# Reading the interface of a calmodulin minibinder

Target, calmodulin: MADKLTKEQIAEFKEAFSLFDKDGDGTITSKELGTVMRSLGQNPTESQLQDMINEVDADASNSIDFAEFMTLMARNMHDTDSEDEIREAFKVFDKNNDGHISAAELKHVMTNLGEKLSDAEISEMIREADKDGDGMIDYNEFVTMMMAK

Starting minibinder: PMSERMKRAIDRFASLIIEGASKDEIREAYERVMEEIENADLDEFTPEQRRQLKAVRYWYQFFYWKAMQ

Structure prediction before any mutation:
């Protein structure tokens, strides 16, 4: 989990973490988690912060080490993905720029990555996601769901 | 290209979606897919494939959220 971050992100996180690691002991307090995240451009709610603390601080130590911090950031950066990143992900599949993605387009990308899902598998996954049954997923639906909290 | 571990994770997730497996099973399979994508050795991918892999990550999140509704 913690290793889904880029090297540049890890360096950024280490710098921010170090500013709040006042004793130099490799930890920050749970109270400081929100402040560190905000210094990195994140805007967690208090409820989100409590969920993250509960995930890594089962012993109620109120202390978060850097590895735990990286794990939390890796998981929770999904919640703060920008609309631009989501838009670019959609454009990877929407080659004809018609605002829709078909099973064929998804299959093409997966095949280029080396995965050969059957036509039936891809079509059924899209059918489950697209209840109106036109075999396509439109841009607004994708962005709305990915931006939801 | 995708590792064999990543392919197995994706195949498992797709299979569970298609058969209507329990939400616990689907969540476990989803976590494996996300883990394998995040652990991927990017040196094995072209720049275009890296963009595609990032997009695939978002698409499997989308499929997961639709399945959990």
């Amino acid at each position: 989990m913690a290793d889904k971050l880029t090297k540049e992100q890890i360096a950024e996180f280490k710098e921010a973490f170090s500013l709040f690691d006042k004793d130099g002991d490799g930890t920050i307090t749970s109270k400081e988690l929100g402040t560190v995240m905000r210094s990195l451009g994140q805007n967690p709610t208090e409820s989100q912060l409590q969920d993250m603390i509960n995930e890594v601080d089962a012993d109620a130590s109120n202390s978060i080490d850097f590895a735990e911090f990286m794990t939390l950031m890796a998981r929770n950066m999904h919640d703060t993905d920008s609309e631009d990143e989501i838009r670019e992900a959609f454009k990877v599949f929407d080659k004809n720029n018609d605002g829709h993605i078909s099973a064929a387009e998804l299959k093409h990308v997966m095949t280029n990555l080396g995965e050969k899902l059957s036509d039936a598998e891809i079509s059924e996954m899209i059918r489950e996601a697209d209840k109106d049954g036109d075999g396509m997923i439109d841009y607004n639906e994708f962005v709305t769901m990915m931006m939801a909290k | 290209p995708m590792s064999e571990r990543m392919k197995r994770a994706i195949d498992r997730f797709a299979s569970l979606i298609i058969e209507g497996a329990s939400k616990d099973e689907i969540r476990e399979a989803y976590e494996r897919v996300m883990e394998e994508i995040e652990n991927a050795d990017l040196d094995e991918f072209t720049p275009e494939q890296r963009r595609q892999l990032k997009a695939v990550r978002y698409w499997y999140q989308f499929f997961y959220w639709k399945a959990m509704q």

The site lies in calmodulin's C-terminal lobe, where hydrophobic residues such as Phe93, Met110, Met125, Phe142 and Met145 are bordered by glutamates. The 69-residue binder meets it mainly through helices 1 and 3. Every residue numbered above 69 here belongs to the target, and every mutation is in the binder.

All structures and binding outcomes here come from computation, not from experiment. Each mutant is made from, and compared with, the running best, initially the starting design.

## 1. Glu38Asp and Gln52Phe

Do Glu38Asp and Gln52Phe compromise binding?

Result: Yes, predicted binding is severely compromised. Glu38, in helix 2, has no stable target contact, whereas Gln52, in helix 3, lies against Val92, Val109 and Leu113 and hydrogen-bonds to Asn112. The mutant cannot be placed reliably on the target. A bulky ring unable to form that bond may be responsible, but neither mutation is tested alone.

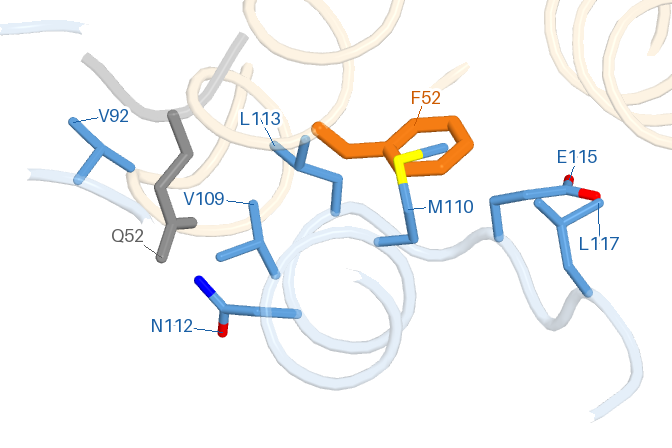
Gln52Phe overlaid on the earlier pose near target Val92, Asn112 and Leu113, with the old side chain gray, the new one orange and target residues blue. The close-ups each come from a single predicted structure, whose polar contacts are dashed; the text counts only contacts that most of the models share.

## 2. Gln49Glu and Tyr60Leu

What happens to binding with Gln49Glu and Tyr60Leu?

Result: Predicted binding gets weaker. In helix 3, Gln49 hydrogen-bonds to the backbone of target Asn112 and touches Leu113, while Tyr60 rests on Met110 and Met125. The mutant's position is uncertain. Glutamate lacks glutamine's hydrogen-bond donor, which could matter, though its effect cannot be separated from the leucine's.

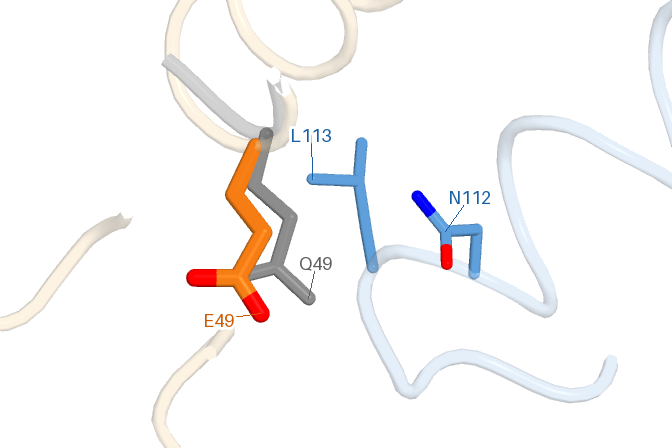
Gln49Glu overlaid on the earlier pose beside target Asn112 and Leu113.

## 3. Trp59Met and Trp65Leu

Predict the consequence of Trp59Met and Trp65Leu for target engagement.

Result: Much stronger engagement is predicted. In helix 3, Trp59 sits among target Phe90, Phe93, Ile101, Ile137 and Phe142; methionine keeps Phe93, Ile137 and Phe142. Leu65 retains the tryptophan's contact with Met145 but not Met146. Elsewhere, binder Val56 gains Phe93, Ile18 gains Met125 and Gln69 gains Met145, while some contacts near the binder's N-terminus lapse.

Smaller hydrophobic side chains may let the helix settle more comfortably, although neither mutation can be credited alone. Both are carried forward in the new running best.

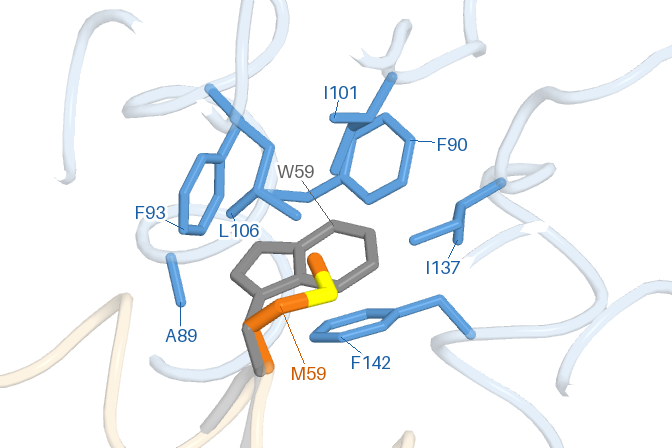
Trp59Met among target Phe90, Phe93, Ile101, Ile137 and Phe142.

## 4. Lys7Ile, Ala14Val and Ser15Ala

What happens to affinity when Lys7Ile, Ala14Val and Ser15Ala enter helix 1?

Result: Predicted affinity holds about steady. Lys7 leans on target Glu115, whereas isoleucine only grazes Gly114 and Glu115. Val14 adds Leu117 to alanine's Met125 contact, but binder Phe13 and Ile18 lose Met125, so gains and losses may cancel. Position 15 makes no lasting contact either way. The mutations are not kept.

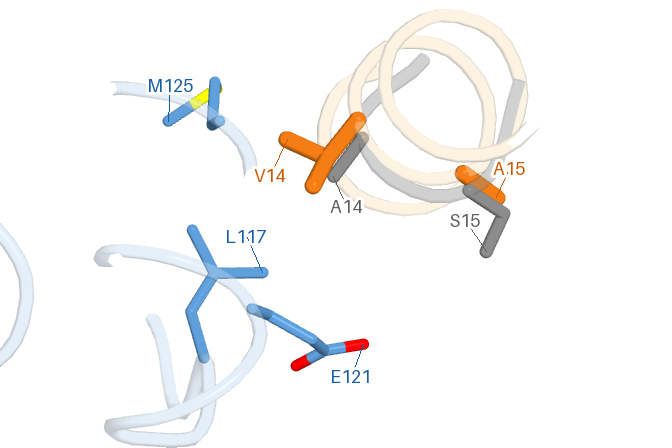
Ala14Val and Ser15Ala with target Leu117, Glu121 and Met125.

## 5. Lys7Asn and Gln49Val

Is binding compromised by Lys7Asn and Gln49Val?

Result: Yes, modelled binding is weaker. Asn7 trades lysine's Glu115 contact for hydrogen bonds to the target backbone at Gly114 and Lys116. Val49 loses glutamine's bond to Asn112 and scarcely reaches Leu113, which binder Phe45 also leaves. Together with mutant 2, this suggests that Gln49 helps secure this edge of the site, though neither mutant isolates it.

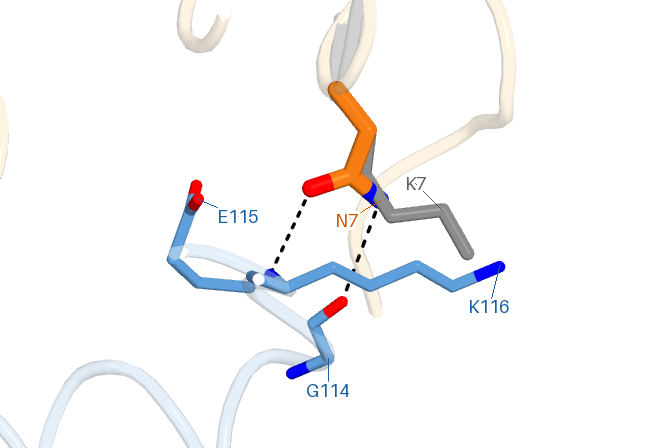
Lys7Asn near target Gly114, Glu115 and Lys116, with the old binder overlaid on the new pose.

## 6. Lys7Ile and Ala14Val

What happens to binding with just Lys7Ile and Ala14Val?

Result: Predicted binding is roughly unchanged. Ile7 again loosens the contact with target Glu115, and Val14 reaches Leu117. Binder Phe13 and Ile18 lose Met125, and Ile10 loses Met110. Omitting Ser15Ala makes no evident difference, as expected for a residue outside the interface. The running best stands.

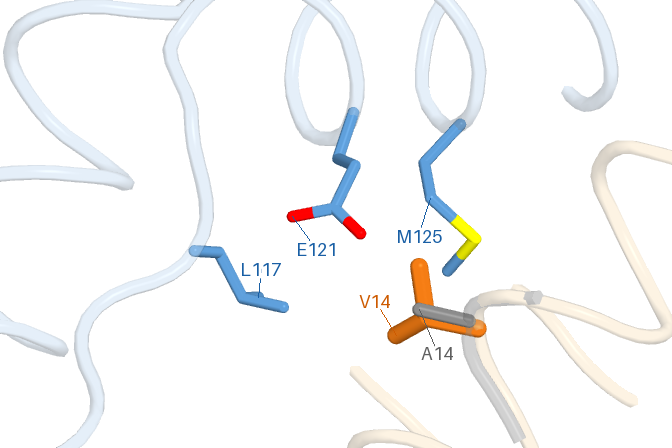
Ala14Val beside target Leu117, Glu121 and Met125.

## 7. Ile10Met, Phe62Ile and Phe63Leu

Predict how Ile10Met, Phe62Ile and Phe63Leu affect engagement.

Result: Engagement is expected to be far weaker. Ile10, in helix 1, touches target Met110 and Glu115. In helix 3, Phe62 fits against Ile137, Glu141, Phe142 and Met145, and Phe63 against Leu106, Met125, Ile126, Ala129 and Ile137. No dependable arrangement emerges for the mutant. Smaller aliphatic side chains may underfill the space these rings occupy, though Ile10Met could contribute.

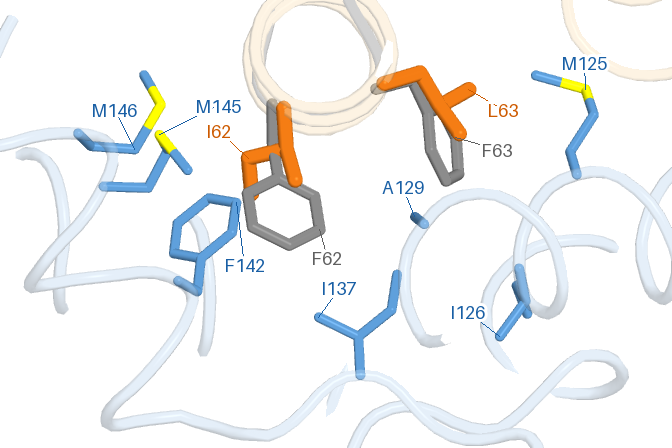
Phe62Ile and Phe63Leu overlaid on the earlier pose among target Met125, Ile137, Phe142 and Met145.

## 8. Asp11His and Ala55Trp

How does affinity respond when Asp11His and Ala55Trp are introduced?

Result: Computed affinity falls sharply. In helix 1, His11 replaces aspartate's like-charge pairing with target Glu115 by a hydrogen bond, and also touches Leu117. In helix 3, Ala55 nestles against Ala89, Val92 and Phe93; tryptophan reaches Ile101 but leaves Val92. Binder Gln52 also loses Val92, and Val56 loses Phe93. The large ring plausibly disturbs a close fit, outweighing any benefit from histidine.

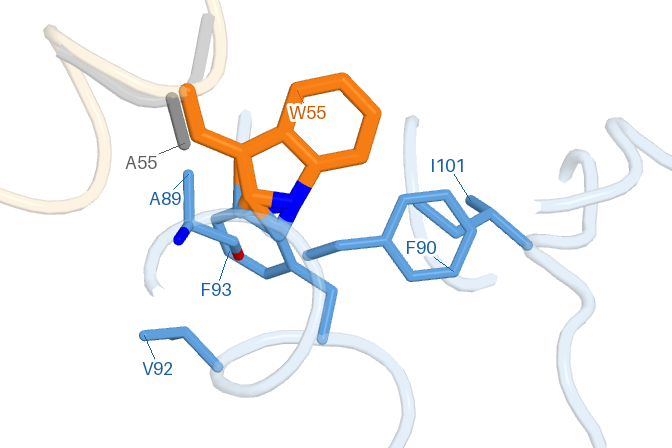
Ala55Trp among target Ala89, Val92, Phe93 and Ile101.

## 9. Lys7Ile, Ala14Val and Glu44Lys

Do Lys7Ile, Ala14Val and Glu44Lys compromise binding?

Result: No, predicted binding stays about the same. Ile7 and Val14 repeat their earlier exchange, with less contact at target Glu115 and more at Leu117. Loop position 44 has no steady partner with either charge, which probably explains why the reversal matters so little. Nothing is carried forward.

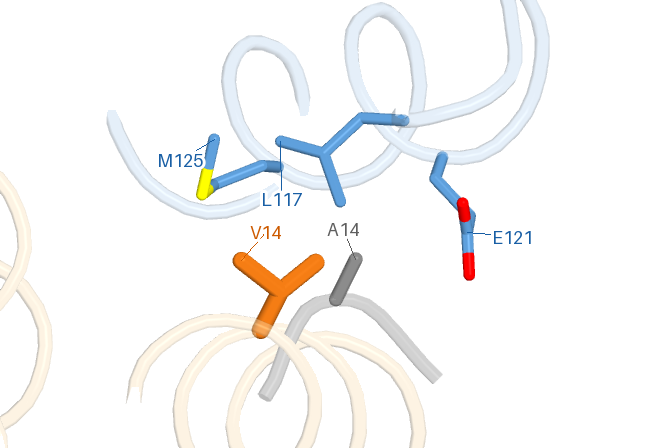
Ala14Val near target Leu117, Glu121 and Met125.

## 10. Asp11His, Ile18Val and Ala55Leu

What happens to binding if we go with Asp11His, Ile18Val and Ala55Leu?

Result: Modelled binding gets much weaker. His11 again hydrogen-bonds to target Glu115. Val18, in helix 1, keeps Glu124 but loses Glu121 and Met125. Leu55 gives up Val92, and its neighbors Gln52 and Val56 lose the same contacts as in mutant 8. Crowding at position 55 is a reasonable inference, but both mutants also carry His11.

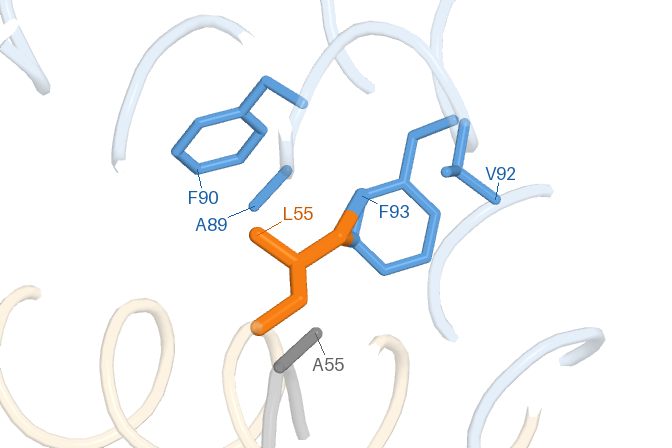
Ala55Leu against target Ala89, Phe90, Val92 and Phe93.

## 11. Lys7Ile, Ala14Val and Tyr60Met

Predict the consequence of Lys7Ile, Ala14Val and Tyr60Met for engagement.

Result: Stronger engagement is predicted. As before, Ile7 only brushes target Gly114 and Glu115, while Val14 meets Leu117 and Met125. That pair is neutral in mutant 6, so the gain points to Tyr60Met, at least in this combination. Yet methionine loses tyrosine's contacts with Met110 and Met125 and forms no stable replacement, so the contacts do not explain the improvement. All three mutations join the running best.

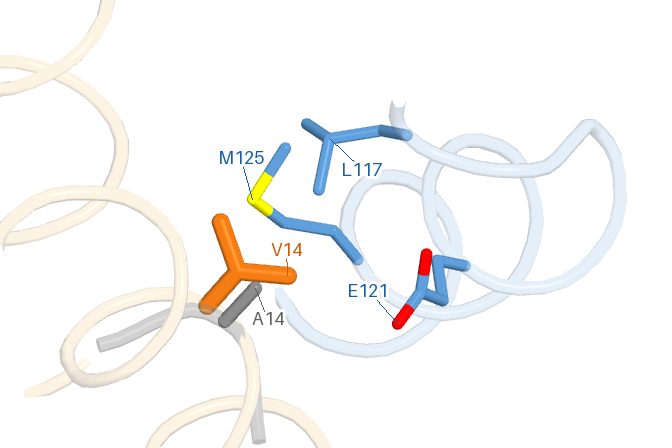
Ala14Val alongside target Leu117, Glu121 and Met125.

## 12. Ile7Lys and Ile18Val

What happens to affinity with Ile7Lys and Ile18Val?

Result: Computed affinity is about level. The restored lysine rests on target Glu115 again. The shorter Val18 keeps Glu124 and loses Glu121, which binder Val14 picks up. Both positions appear tolerant of these swaps, making Ile18Val an unlikely main cause of the drop in mutant 10. The running best is unchanged.

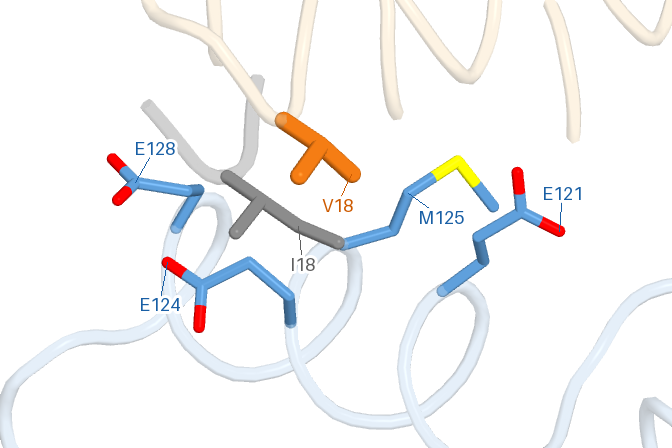
Ile18Val near target Glu121, Glu124, Met125 and Glu128.

## 13. Asp11Thr, Ala55Arg and Tyr58Arg

Would Asp11Thr, Ala55Arg and Tyr58Arg compromise binding?

Result: Yes, predicted binding is far weaker. Thr11 removes a negative charge near target Glu115. Arg55 puts a long, charged side chain where alanine meets a hydrophobic patch. Arg58 replaces a helix 3 tyrosine that touches Asp81, Ile86, Ala89 and Met146 and hydrogen-bonds to Glu85. The mutant has no trustworthy placement, but the outcome suggests that positive charge cannot replace close packing, even on an acidic target.

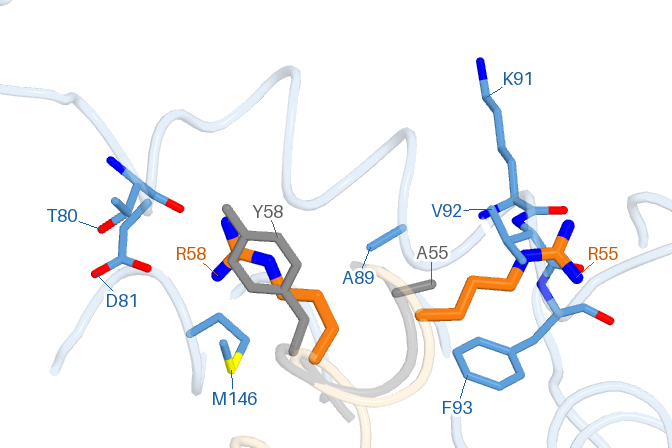
Tyr58Arg and Ala55Arg overlaid on the earlier pose near target Asp81, Ala89, Phe93 and Met146.

## 14. Asp11Lys, Ile18Glu and Phe63Leu

What becomes of binding with Asp11Lys, Ile18Glu and Phe63Leu?

Result: Predicted binding weakens greatly. Lys11 turns the like-charge pairing with target Glu115 into a salt bridge, but Glu18 brings a new negative charge beside Glu124. Leu63 keeps only Ala129, losing the ring's contacts with Leu106, Met125, Ile126 and Ile137. An underfilled pocket would agree with mutant 7, and repulsion at position 18 may add to the cost.

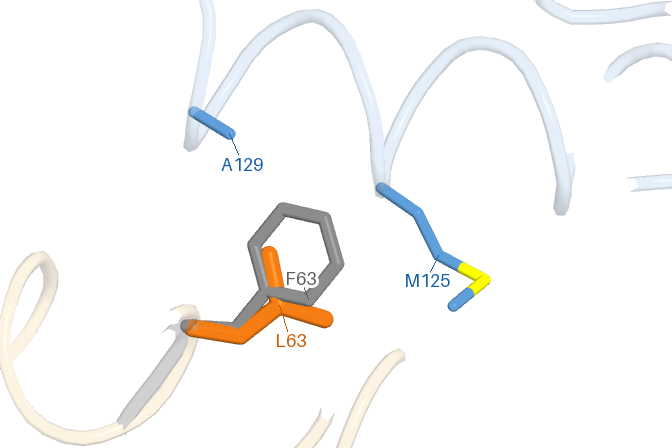
Phe63Leu near target Met125 and Ala129, with the old binder overlaid on the new pose.

## 15. Asp11Arg, Val14Ile and Ala55Leu

Predict the effect of Asp11Arg, Val14Ile and Ala55Leu on engagement.

Result: Much weaker engagement is expected. Arg11 forms salt bridges with target Glu115 and Glu121, and Ile14 keeps valine's partners, Leu117 and Met125. Leu55 retains Phe93 and reaches Ile101 but loses Ala89 and Val92, while binder Tyr58 loses its bond to Glu85. The drop now occurs without His11, strengthening the inference that position 55 has little spare room.

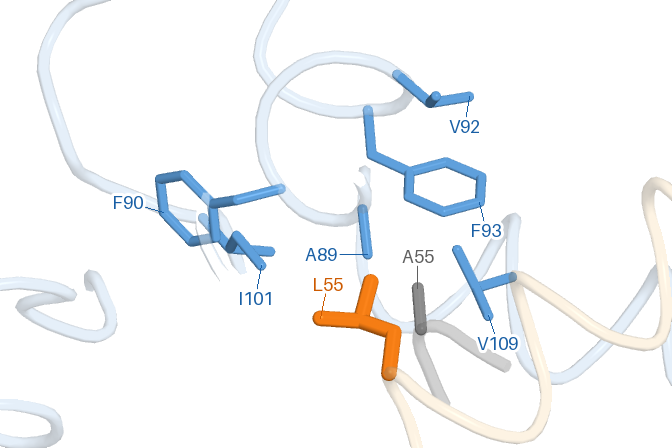
Ala55Leu among target Ala89, Val92, Phe93 and Ile101.

## 16. Val14Phe, Ile18Thr and Phe62Met

What happens to affinity when Val14Phe, Ile18Thr and Phe62Met are introduced?

Result: Predicted affinity falls steeply. Phe14 loses target Leu117, and Thr18 loses Glu121. Met62 keeps Ile137 and Phe142 but exchanges Glu141 and Met145 for Tyr139. The binder shifts, with Ile10 leaving Met110 and Glu115 and Ala55 leaving Ala89. Extra bulk at position 14 or the missing ring at 62 could each contribute.

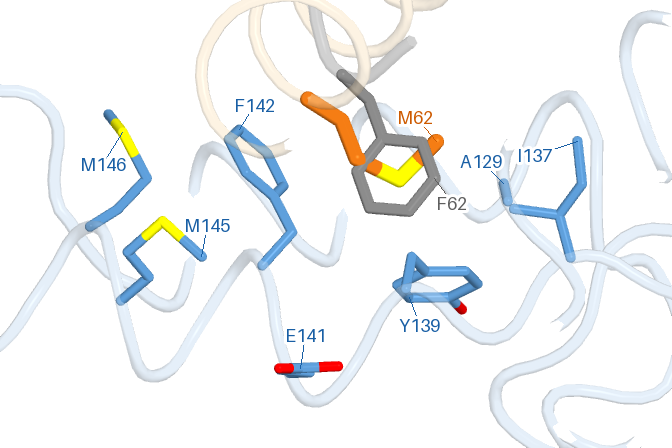
Phe62Met among target Ile137, Tyr139, Glu141, Phe142 and Met145.

## 17. Phe62Leu and Phe63Met

Do Phe62Leu and Phe63Met compromise binding?

Result: Yes, modelled binding is badly compromised. In place of the rings' broad contacts, Leu62 touches only target Ala129 and Phe142, and Met63 only Met125. The binder moves, and helix 1 loses contacts at Ile10 and Val14. With no other mutation present, this mutant isolates the phenylalanine pair and suggests that their size and shape matter beyond hydrophobicity alone.

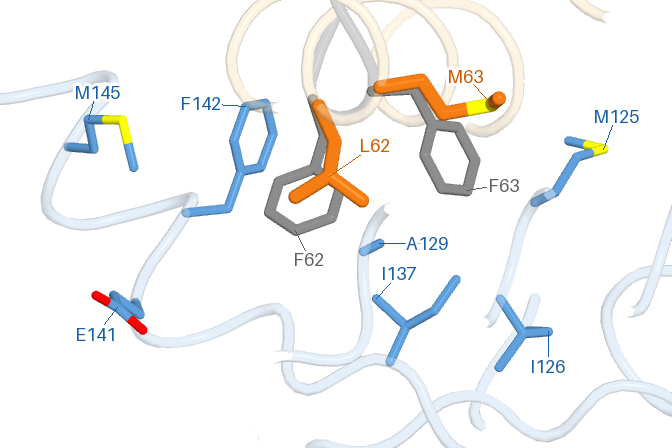
Phe62Leu and Phe63Met near target Met125, Ala129, Ile137 and Phe142.

## 18. Asp11Asn, Ile18Leu and Arg51Glu

What happens to binding with Asp11Asn, Ile18Leu and Arg51Glu?

Result: Predicted binding hardly changes. Asn11 removes the negative charge beside target Glu115 but makes only glancing contact. Leu18 keeps Glu121 and Glu124 and adds Met125. In helix 3, Glu51 rests on Val92, which arginine only skims. The apparent relief of repulsion brings no net gain in this combination, and the mutations are not kept.

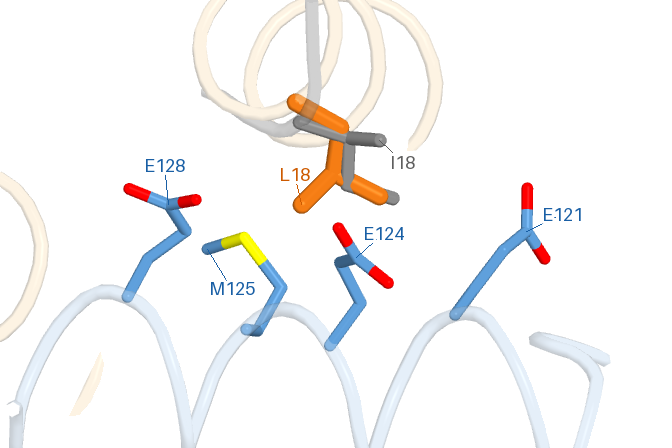
Ile18Leu near target Glu121, Glu124 and Met125, with the old binder overlaid on the new pose.

## 19. Phe45Asp, Ala55Glu and Leu65Phe

Predict the consequence of Phe45Asp, Ala55Glu and Leu65Phe for engagement.

Result: Far weaker engagement is predicted. In the running best, loop residue Phe45 covers target Leu113, Ala55 meets Ala89, Val92 and Phe93, and Leu65 touches Met145 and Lys149. The mutant cannot be positioned with confidence. Carboxylates facing hydrophobic surfaces are probably costly because they shed water without finding polar partners, and the larger ring at 65 may also contribute.

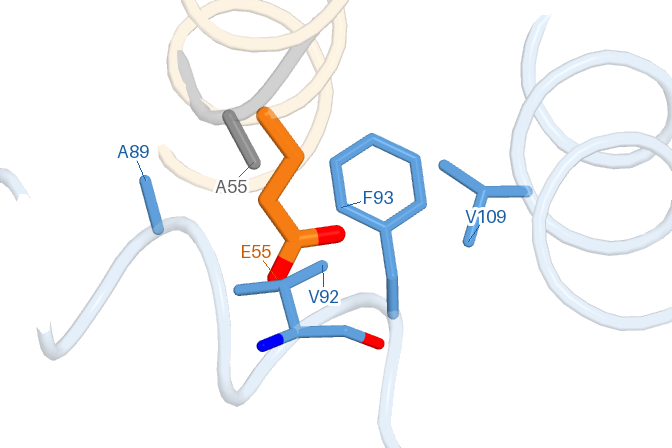
Ala55Glu overlaid on the earlier pose near target Ala89, Val92, Phe93 and Val109.

## The resulting design

The best design overall is mutant 11, which carries Lys7Ile, Ala14Val, Trp59Met, Tyr60Met and Trp65Leu. It is predicted to bind far better than the starting design.

Final sequence: PMSERMIRAIDRFVSLIIEGASKDEIREAYERVMEEIENADLDEFTPEQRRQLKAVRYMMQFFYLKAMQ

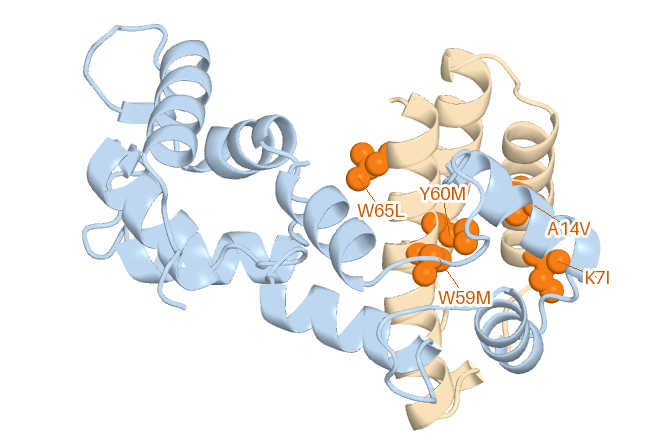
The whole final complex, with the target pale blue, the binder pale orange and side chains that differ from the start as orange spheres.

## What this target wants from a binder

The predictions favor a closely fitted hydrophobic face on binder helix 3. Phe62 and Phe63 spread across the target surface around Met125, Ile137 and Phe142, while the small Ala55 suits the patch at Ala89, Val92 and Phe93. Methionine at 59 and leucine at 65 are jointly preferred to tryptophans, and methionine is preferred to tyrosine at 60. At the edge, the predictions support keeping binder Gln49 and Gln52 near target Asn112 and Leu113, along with Phe45 and Tyr58, although none is tested alone.

Helix 1 appears more forgiving, accepting lysine or isoleucine at 7, alanine or valine at 14, and isoleucine, valine or leucine at 18.

The predictions argue against replacing the phenylalanine pair with aliphatic side chains, enlarging position 55, or putting charge on the hydrophobic face. New salt bridges or hydrogen bonds from position 11 do not rescue predicted binding in mutants that also alter Ala55 or Phe63.